The target is a bacterial Smr domain-containing protein: MNTFDPEEPIQIPIDGVLDLHTFSPKELPALLDDYIEACLQEGIRELRIIHGKGKGILRDRVRSLLSKHTSVESWSEAPLDAGGWGATLVRLRYTGVEGK

The starting binder is an antibody Fv: VH: QVQLVQSGAEVKKPGASVKVSCKASGYSFDGSYFHWVRQAPGQGLEWMGRINNSNGKTKYAPRLQDRVTMTRDTSTSTVYMELSSLRSEDTAVYYCAREMFGIMLYWGQGTTVTVSS VL: DVVMTQSPLSLPVTLGQPASISCKSSQSLLKSNGINLLNWFQQRPGQSPRRLIYWASNRFSGVPDRFSGSGSGTDFTLKISRVEAEDVGVYYCMQNRYAPYTFGQGTRLEIK

The predicted pose of the binder on its target:
């Protein structure tokens, strides 16, 4: 029966909000790079990365990757109503690319 | 900026095989897929299959599954499509396309494969 | 296989006038997550397919706002509010809910 495909691609909206709870840590560098690129292509400059509160291991890894990413202008801890320390806000570098 | 660059045109005889490459300039992650779509002269588009870039798992169109093989090299962000036992009706432009997040984002420039005796 | 049926197959349009293309699927493309896995592509003469619309109604960056997509389930529509000369080409719908992914037959848009 081929009406159900367990390898079916997962839909992730390109809306600036990325929830990391369902992804493995090994996927994180590629996922973050690809998501940032997709957001830039769609003119989205403000992201919210949801990593959870736990022991902060995932949070710290996300922030380390963001600090090294050439397209990231800055990041900060989310305000309480946007996830608090369970989420990181990201500002991507403004390029004006959409008008080119 | 992601671009997909495919290998050059091929001329083949019936019964031969062809292997087309598609190189992505960019990163890949689990759940990202590369698709192959072909277009015979003057005809519409036909999906041939997909490969999951991270784990190499494939899904092929049933009409082609006995003749098509898709592979990838993650270190170079390159995917390959091989079609064996070529027939004249396999003459087409072969496109690779990248699907990310369930969205078909990028298309290659196409590779013309001509099968003639 | 999900059969995708486009109409019309040939669409002559006067420059500056609207155009509308229908795409119907033999199965619902609405997934339980609320997303319609229906996409539109444009193919200009001699070129690769170009992305226009994903998930029925989401316009890609760089696609003019005269293009819009609508519909849900099995019935979908691509509209061009004012056709321009650069819009000449073939338009395809594609479903990506069920493998094998399938395309409509294409609609050839021409300026009359």
């Amino acid at each position: 029966m081929n009406t159900f495909d367990p390898e079916e691609p997962i839909q992730i909206p390109i809306d600036g909000v990325l929830d990391l709870h369902t992804f493995s840590p090994k996927e994180l560098p590629a996922l973050l790079d690809d998501y940032i690129e997709a957001c830039l292509q769609e003119g989205i400059r403000e992201l919210r990365i949801i990593h959870g509160k736990g022991k902060g291991i995932l949070r710290d890894r996300v922030r380390s990757l963001l600090s090294k990413h050439t397209s990231v202008e800055s990041w900060s801890e989310a305000p309480l109503d946007a996830g608090g320390w369970g989420a990181t806000l990201v500002r991507l570098r403004y390029t004006g690319v959409e008008g080119k | 900026q992601v671009q997909l660059v495919q290998s050059g045109a091929e001329v083949k005889k019936p019964g031969a095989s062809v292997k087309v490459s598609c190189k992505a300039s960019g990163y890949s992650f689990d759940g990202s897929y590369f698709h192959w779509v072909r277009q015979a002269p003057g005809q519409g588009l036909e999906w041939m299959g997909r490969i999951n870039n991270s784990n190499g798992k494939t899904k092929y169109a049933p009409r082609l599954q006995d003749r098509v093989t898709m592979t990838r090299d993650t270190s170079t962000s390159t995917v390959y499509m091989e079609l064996s036992s070529l027939r004249s009706e396999d003459t087409a432009v072969y496109y690779c396309a990248r699907e990310m997040f369930g969205i078909m984002l990028y298309w290659g420039q196409g590779t013309t494969v001509t099968v003639s005796s | 296989d999900v059969v995708m049926t486009q109409s019309p197959l040939s669409l002559p349009v006067t420059l500056g006038q609207p155009a509308s293309i229908s795409c119907k699927s033999s199965q619902s493309l609405l997934k339980s997550n609320g997303i319609n896995l229906l996409n539109w592509f444009q193919q200009r003469p001699g070129q690769s397919p170009r992305r226009l619309i994903y998930w029925a109604s989401n316009r890609f960056s760089g696609v003019p706002d005269r293009f819009s997509g609508s519909g849900s389930g099995t019935d979908f529509t691509l509209k061009i509010s004012r056709v321009e000369a650069e819009d000449v080409g073939v338009y395809y719908c594609m479903q990506n809910r069920y493998a094998p992914y399938t395309f409509g037959q294409g609609t050839r848009l021409e300026i009359k």

The site combines a target loop, from Asp5 to Ile14, with a helical, largely acidic surface from Ala30 to Glu42. Heavy CDR3 lies along the loop and reaches the helix, heavy CDR2 faces target Asp5 and Glu7, and light CDR1 gathers around target Gln11. Numbering is sequential along each chain rather than by an antibody scheme. All structures and binding effects here are model predictions, so experiments might show something different. Each trial modifies the best design so far, called the parent.

## Trial 1

What happens with heavy Phe101 to Met, light Ile35 to Leu and light Tyr101 to Phe?

The variant greatly underperforms in silico, with no reliable placement on the target. In the parent, heavy Phe101 rests against target Ile12, Ile14, Asp34 and Tyr35. Flexible methionine may replace that ring poorly, though the light changes could contribute.

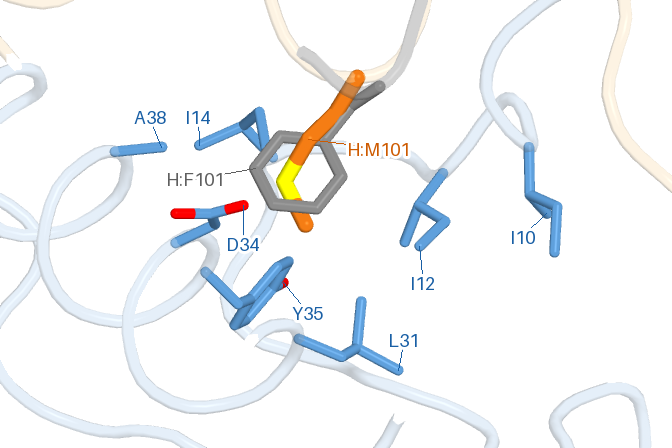
Heavy Phe101 (gray) to Met (orange), with target residues including Ile12, Asp34 and Tyr35 in blue. Dashes in these pictures mark polar contacts in a single prediction; the text goes by what most predictions agree on, which may be fewer bonds.

## Trial 2

Does heavy Met104 to Phe make a difference?

Predicted binding is about the same, and the parent stays. Neither side chain at this CDR3 position steadily touches the target. Elsewhere, heavy Phe101 reaches target Leu31 and light Arg51 meets target Gln41, while heavy Lys57 loses its salt bridge to target Glu7.

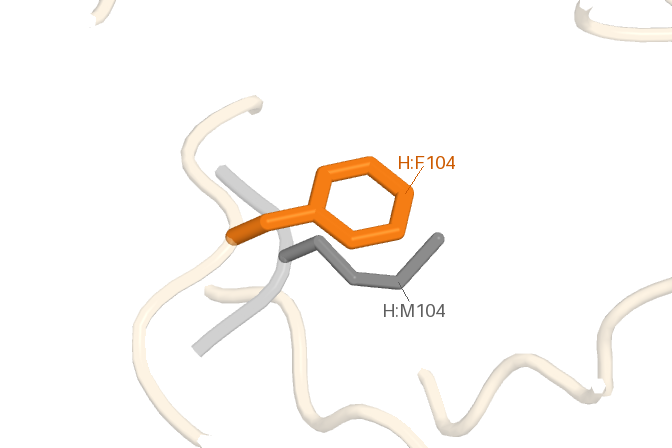
Heavy Met104 to Phe, with no target residue close enough to draw.

## Trial 3

How do heavy Lys57 to Arg, Glu99 to Trp and Phe101 to Tyr fare with light Phe60 to Asn?

This is expected to be a far weaker binder, and no dependable complex emerges. The parent's heavy Glu99 lies against target Pro9, so tryptophan may crowd the loop, while tyrosine brings a hydroxyl into mostly nonpolar surroundings. The effects cannot be separated here.

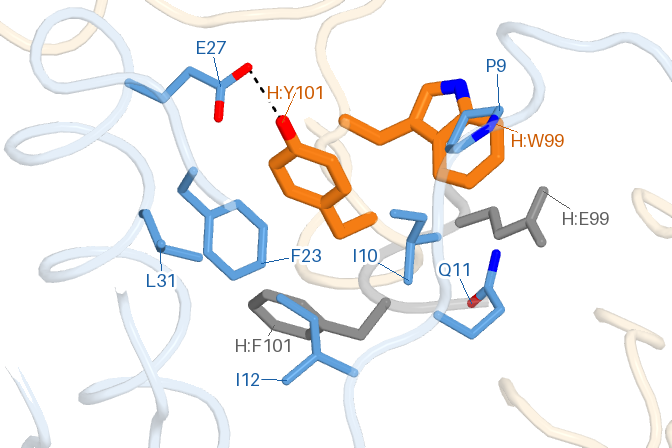
Heavy Phe101 to Tyr and Glu99 to Trp, near target Pro9, Ile12 and Leu31.

## Trial 4

What follows from heavy Asp30 to Lys?

It outperforms the parent in silico and is carried forward. Neither residue at this CDR1 position holds a steady target contact, although heavy Phe101 gains one with target Leu31. Reversing a negative charge plausibly suits the acidic surface, which includes nearby target Glu27.

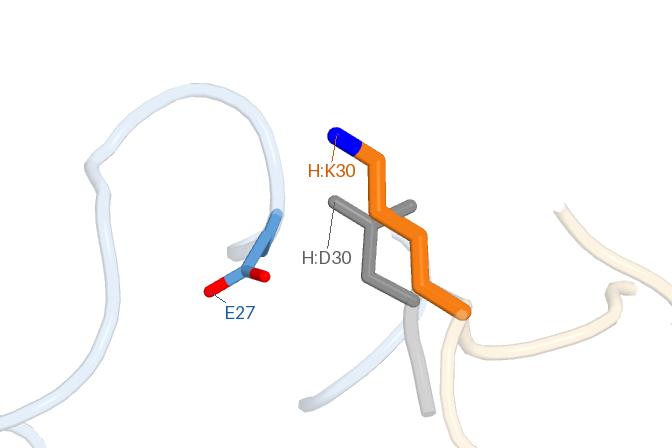
Heavy Asp30 to Lys, near target Glu27.

## Trial 5

What comes of heavy Tyr33 to Phe, Asn52 to Phe and Lys57 to His, plus light Asn33 to Lys?

The variant roughly matches the parent in silico and is not kept. Heavy residues 33 and 57 lose their hydrogen bond and salt bridge to target Glu7, instead touching the target loop from Pro6 to Pro9. Light residue 33 releases target Gln11, while light Tyr54 and Ser61 gain hydrogen bonds to target Ile14 and Glu42. Gains and losses may cancel.

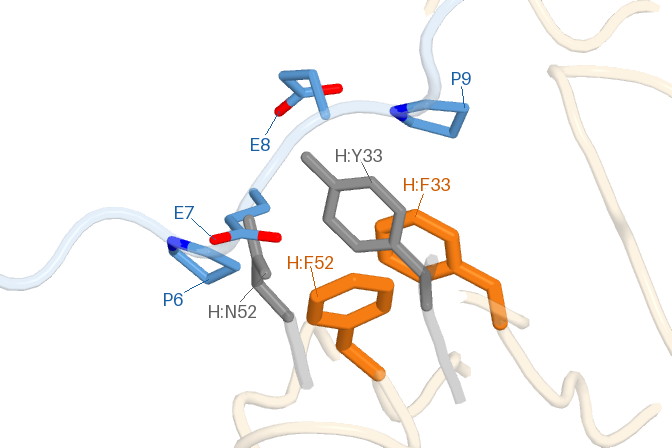
Heavy Tyr33 to Phe and Asn52 to Phe, beside target Pro6 through Pro9.

## Trial 6

How does light Arg59 to Lys affect the design?

Expected binding is essentially unchanged, so the parent remains. The swap preserves the positive charge at a CDR2 position where neither residue has a lasting target contact.

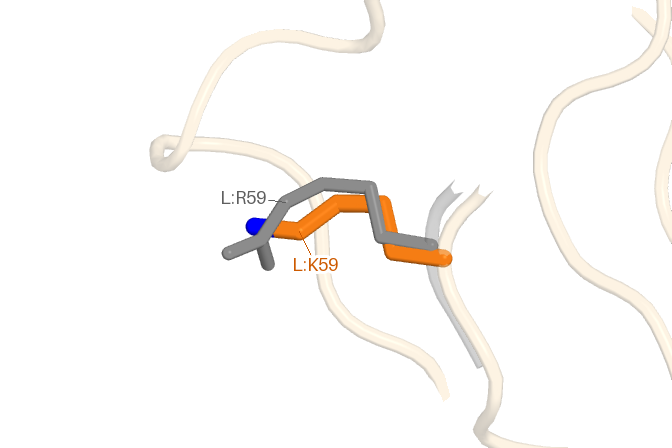
Light Arg59 to Lys, with no target residue in drawing range.

## Trial 7

What does heavy Phe101 to Ser do?

It underperforms badly in silico, leaving no convincing bound arrangement. The parent's ring nestles among target Ile12, Leu31, Asp34 and Tyr35. Serine could in principle keep the backbone hydrogen bond to target Ile12, so this lone change suggests that the large nonpolar side chain anchors the loop.

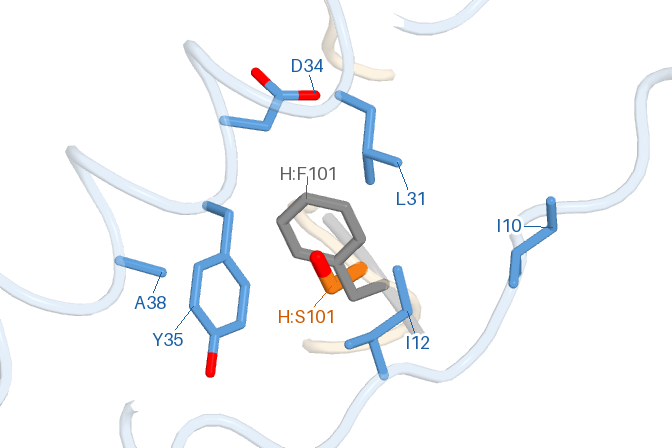
Heavy Phe101 to Ser, among target Ile12, Leu31, Asp34 and Tyr35.

## Trial 8

Where do heavy Ser32 to Ala and Met100 to Leu lead, together with light Asn33 to Asp and Tyr54 to Thr?

A much weaker binder is expected, with no trustworthy complex to inspect. In the parent, heavy Met100 contacts target Asp34, light Asn33 hydrogen-bonds to target Gln11, and the other changed residues only graze the target. Adding aspartate against an acidic protein may be unfavorable, but no change is isolated.

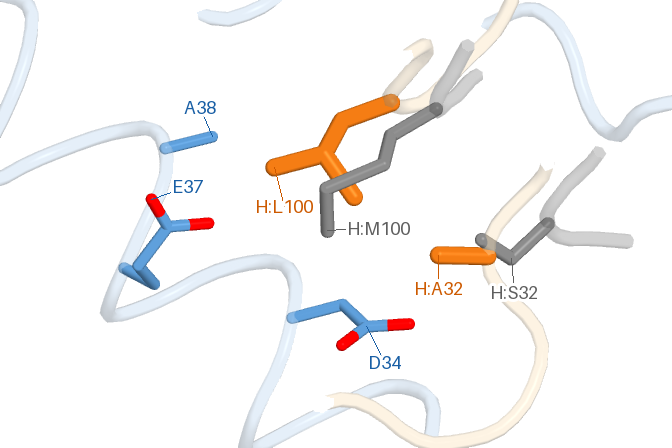
Heavy Met100 to Leu and Ser32 to Ala, near target Asp34, Glu37 and Ala38.

## Trial 9

What is the effect of heavy Gly102 to Leu?

In silico it underperforms by a wide margin, and its position on the target becomes uncertain. The glycine forms a backbone-to-backbone hydrogen bond with target Ile10. Leucine probably obstructs that close approach or disfavors the loop shape it requires.

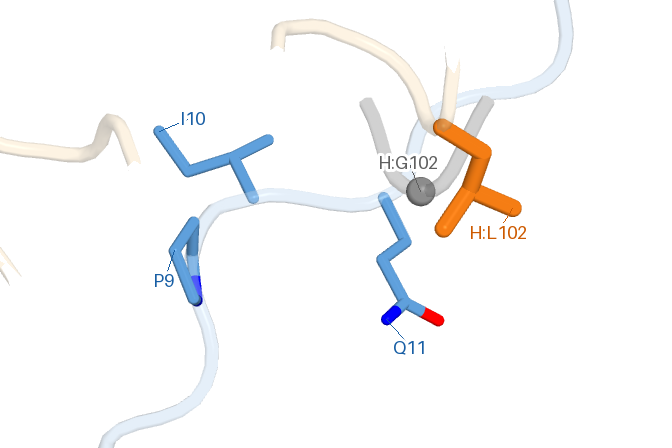
Heavy Gly102 to Leu, beside target Pro9, Ile10 and Gln11.

## Trial 10

How does the design respond to heavy Ile103 to Arg with light Asn33 to Leu and Tyr101 to Ile?

It is expected to be a far weaker binder, and no clear binding mode is found. Arginine puts a charge where isoleucine meets nonpolar target Ile14, and leucine cannot reproduce asparagine's hydrogen bond to target Gln11. Either could matter, as could losing light Tyr101 near target Pro9.

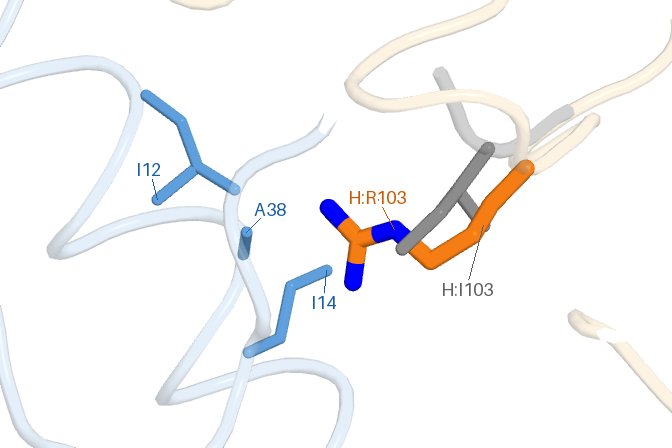
Heavy Ile103 to Arg, laid onto the parent's pose near target Ile12, Ile14 and Ala38.

## Trial 11

What results from heavy Met100 to His, Phe101 to Ser and Gly102 to His, with light Phe60 to Tyr?

The combination severely underperforms in silico and cannot be placed reliably. It rewrites the CDR3 stretch that pairs with target Ile10 and Ile12. Serine at heavy 101 is already very costly alone, and replacing the neighboring glycine probably adds strain.

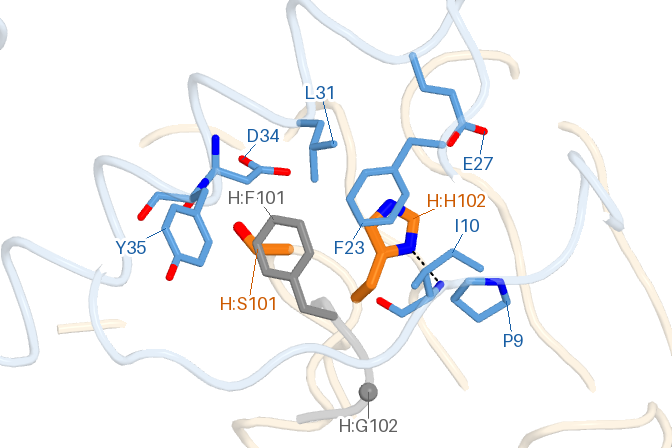
Heavy Phe101 to Ser and Gly102 to His, near target Pro9, Ile10, Leu31 and Tyr35.

## Trial 12

What about heavy Phe101 to Tyr alone?

This underperforms in silico, though less severely than serine. Tyrosine retains the backbone bond to target Ile12 and most of the ring's contacts, but loses target Tyr35. The hydroxyl seems to fit poorly, and a salt bridge gained between heavy Lys59 and target Asp5 does not compensate.

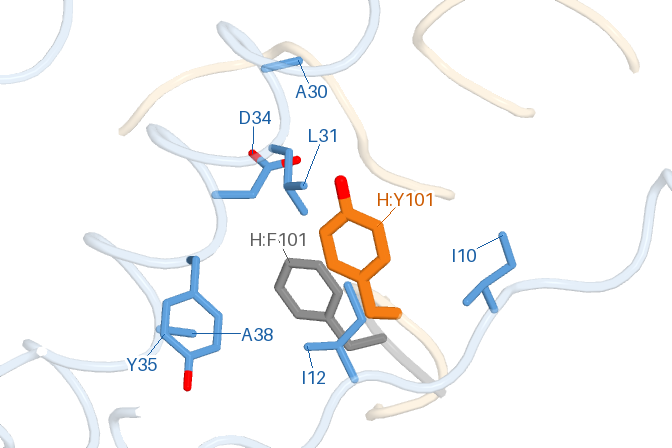
Heavy Phe101 to Tyr, among target Ile12, Leu31, Asp34 and Tyr35.

## Trial 13

How do heavy Lys57 to His, heavy Glu99 to Leu and light Ser61 to Ile turn out?

The result is expected to be a weaker binder. Heavy Leu99 still meets target Pro9, and light Ile61 keeps its contacts with target Glu42. Heavy residue 57 loses its salt bridge to target Glu7, but heavy Arg50 gains one, and trial 5 tolerates the same histidine. The contacts do not clearly explain the decline.

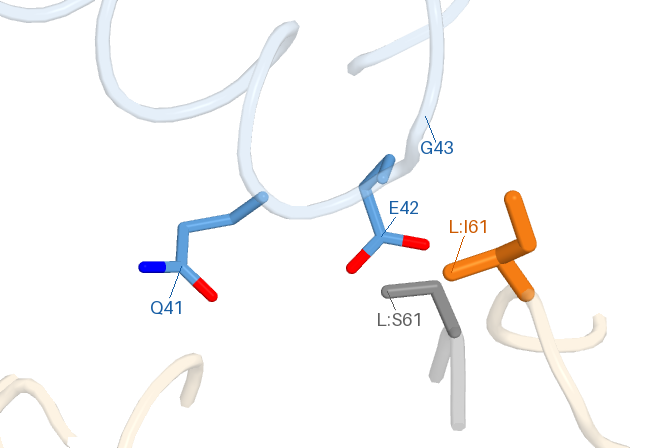
Light Ser61 to Ile, beside target Gln41, Glu42 and Gly43.

## Trial 14

What happens with heavy Asn52 to Lys, Ser54 to Gly, Lys57 to Thr and Met100 to Leu?

A stronger binder is expected, and all four changes enter the parent. Heavy Thr57 touches target Glu7 without the former salt bridge, heavy Lys52 and Gly54 make no steady contact, and heavy Leu100 leaves target Asp34 to brush Ala38. Heavy Phe29 now settles against target Glu37, Ala38 and Gln41, while some other contacts along that helix disappear. This rearrangement may explain the gain, but no single change can be credited.

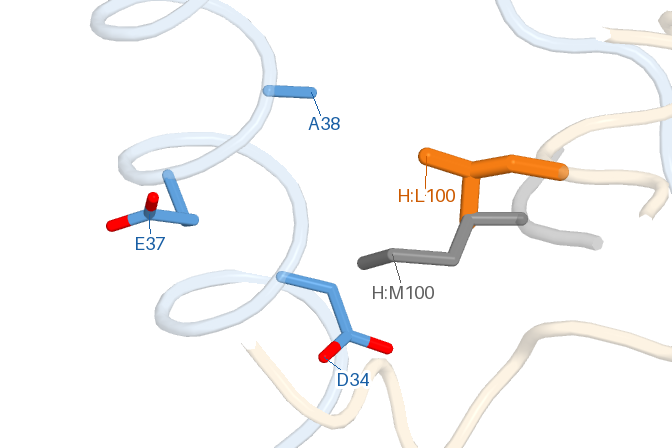
Heavy Met100 to Leu, near target Asp34, Glu37 and Ala38.

## Trial 15

What comes of heavy Met104 to Phe with light Ala56 to Val and Arg59 to Lys?

The variant outperforms in silico and becomes the parent. None of these positions steadily contacts the target, before or after. Heavy Tyr27, however, gains hydrogen bonds to the backbone of target Asp33 and Asp34, while heavy Phe101 loses touch with target Ile14. The benefit looks indirect. Two of the changes are neutral alone in earlier parents, so the valine, the combination or the new background could be responsible.

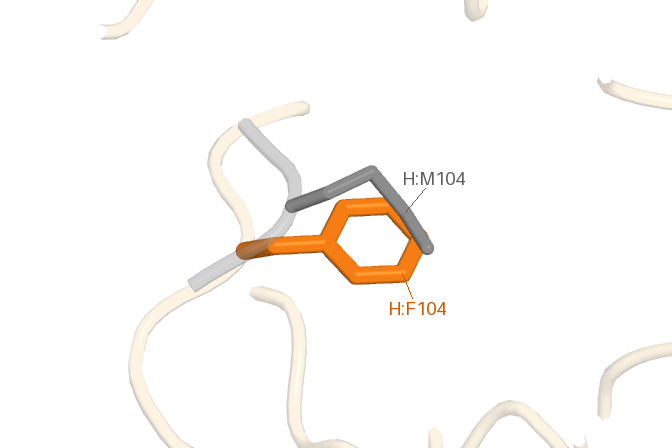
Heavy Met104 to Phe, with no target residue near enough to show.

## Trial 16

How do heavy Lys59 to Ala, heavy Phe101 to Asn and light Trp55 to Thr fare?

Together they underperform sharply in silico, giving no credible complex. Small polar residues replace both the heavy CDR3 ring and the tryptophan that covers target Gln11, Ile12 and Pro13. Lost aromatic packing is a likelier cause than losing heavy Lys59, which only skims target Asp5.

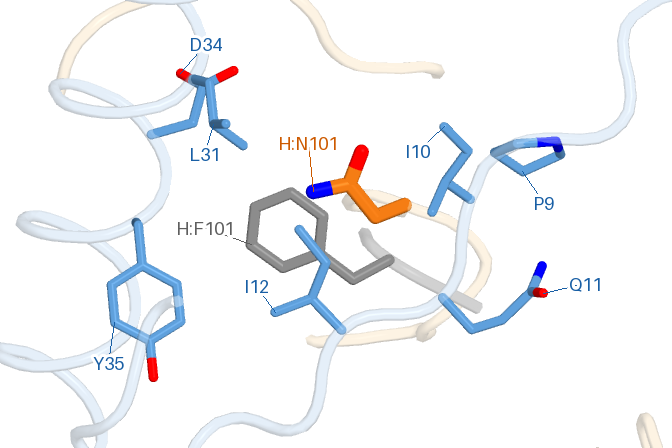
Heavy Phe101 to Asn, near target Ile12, Leu31, Asp34 and Tyr35.

## Trial 17

Does heavy Tyr33 to Phe matter on its own?

It performs on a par with the parent in silico and is not adopted. The hydrogen bond to the backbone of target Glu7 disappears, but the ring still lies against target Pro9, suggesting that the hydroxyl is dispensable.

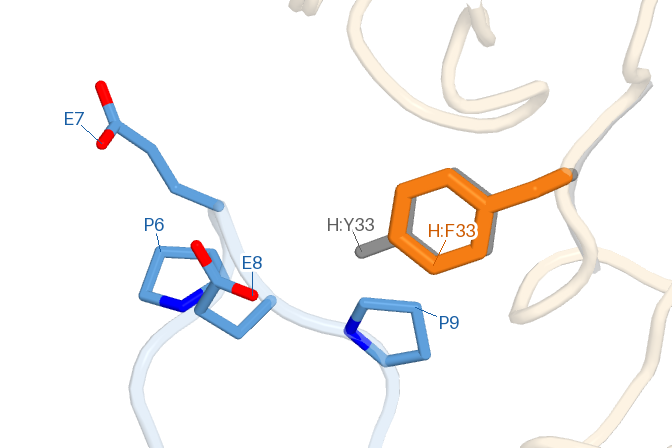
Heavy Tyr33 to Phe, beside target Pro6 through Pro9.

## Trial 18

What follows from heavy Tyr27 to Asn with light Ser61 to Thr and Tyr101 to Ala?

The variant is expected to be a weaker binder. Heavy residue 27 lets go of target Asp33, Asp34 and Glu37, and heavy Phe29 also loses helix contacts. Light Thr61 still holds target Glu42, and light residue 101 gives up only a marginal contact. Loosening heavy CDR1 is the likeliest cause, despite new hydrogen bonds from heavy CDR2 to the target loop.

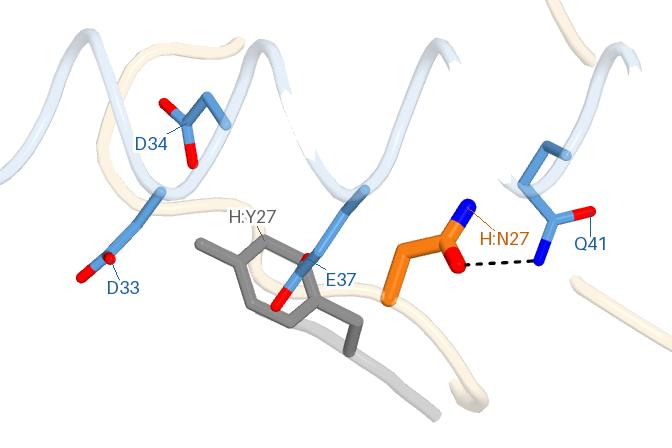
Heavy Tyr27 to Asn, near target Asp33, Asp34, Glu37 and Gln41.

## What the target wants

The best design comes from trial 15 and far outperforms the start in silico: VH: QVQLVQSGAEVKKPGASVKVSCKASGYSFKGSYFHWVRQAPGQGLEWMGRIKNGNGTTKYAPRLQDRVTMTRDTSTSTVYMELSSLRSEDTAVYYCARELFGIFLYWGQGTTVTVSS VL: DVVMTQSPLSLPVTLGQPASISCKSSQSLLKSNGINLLNWFQQRPGQSPRRLIYWVSNKFSGVPDRFSGSGSGTDFTLKISRVEAEDVGVYYCMQNRYAPYTFGQGTRLEIK

It carries heavy Asp30 to Lys, Asn52 to Lys, Ser54 to Gly, Lys57 to Thr, Met100 to Leu and Met104 to Phe, with light Ala56 to Val and Arg59 to Lys.

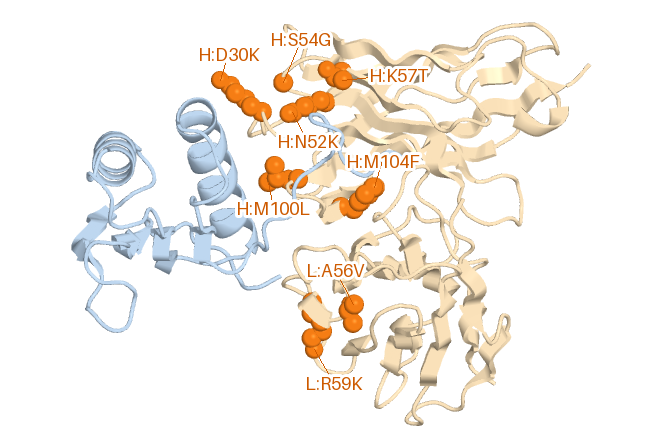
The whole final complex, with the target pale blue, the binder pale orange and side chains that differ from the start as orange spheres.

The predictions most clearly favor phenylalanine at heavy 101 and glycine at heavy 102, which pair with the backbone of target Ile12 and Ile10 and set a nonpolar ring against the helix. They also support, though only through combined changes, nonpolar heavy Ile103 at target Ile14, aromatic light Trp55 over the loop, and heavy Tyr27 and Phe29 along the helix. Either tyrosine or phenylalanine serves at heavy 33.

Positive charge around this core appears welcome, as at heavy Lys30 and at heavy Lys52, which forms a salt bridge with target Glu7 in the final model. The predictions argue against shrinking heavy 101 or making it polar, adding bulk at heavy 102 and, more tentatively, charging heavy 103 or removing the rings at heavy 27 and light 55.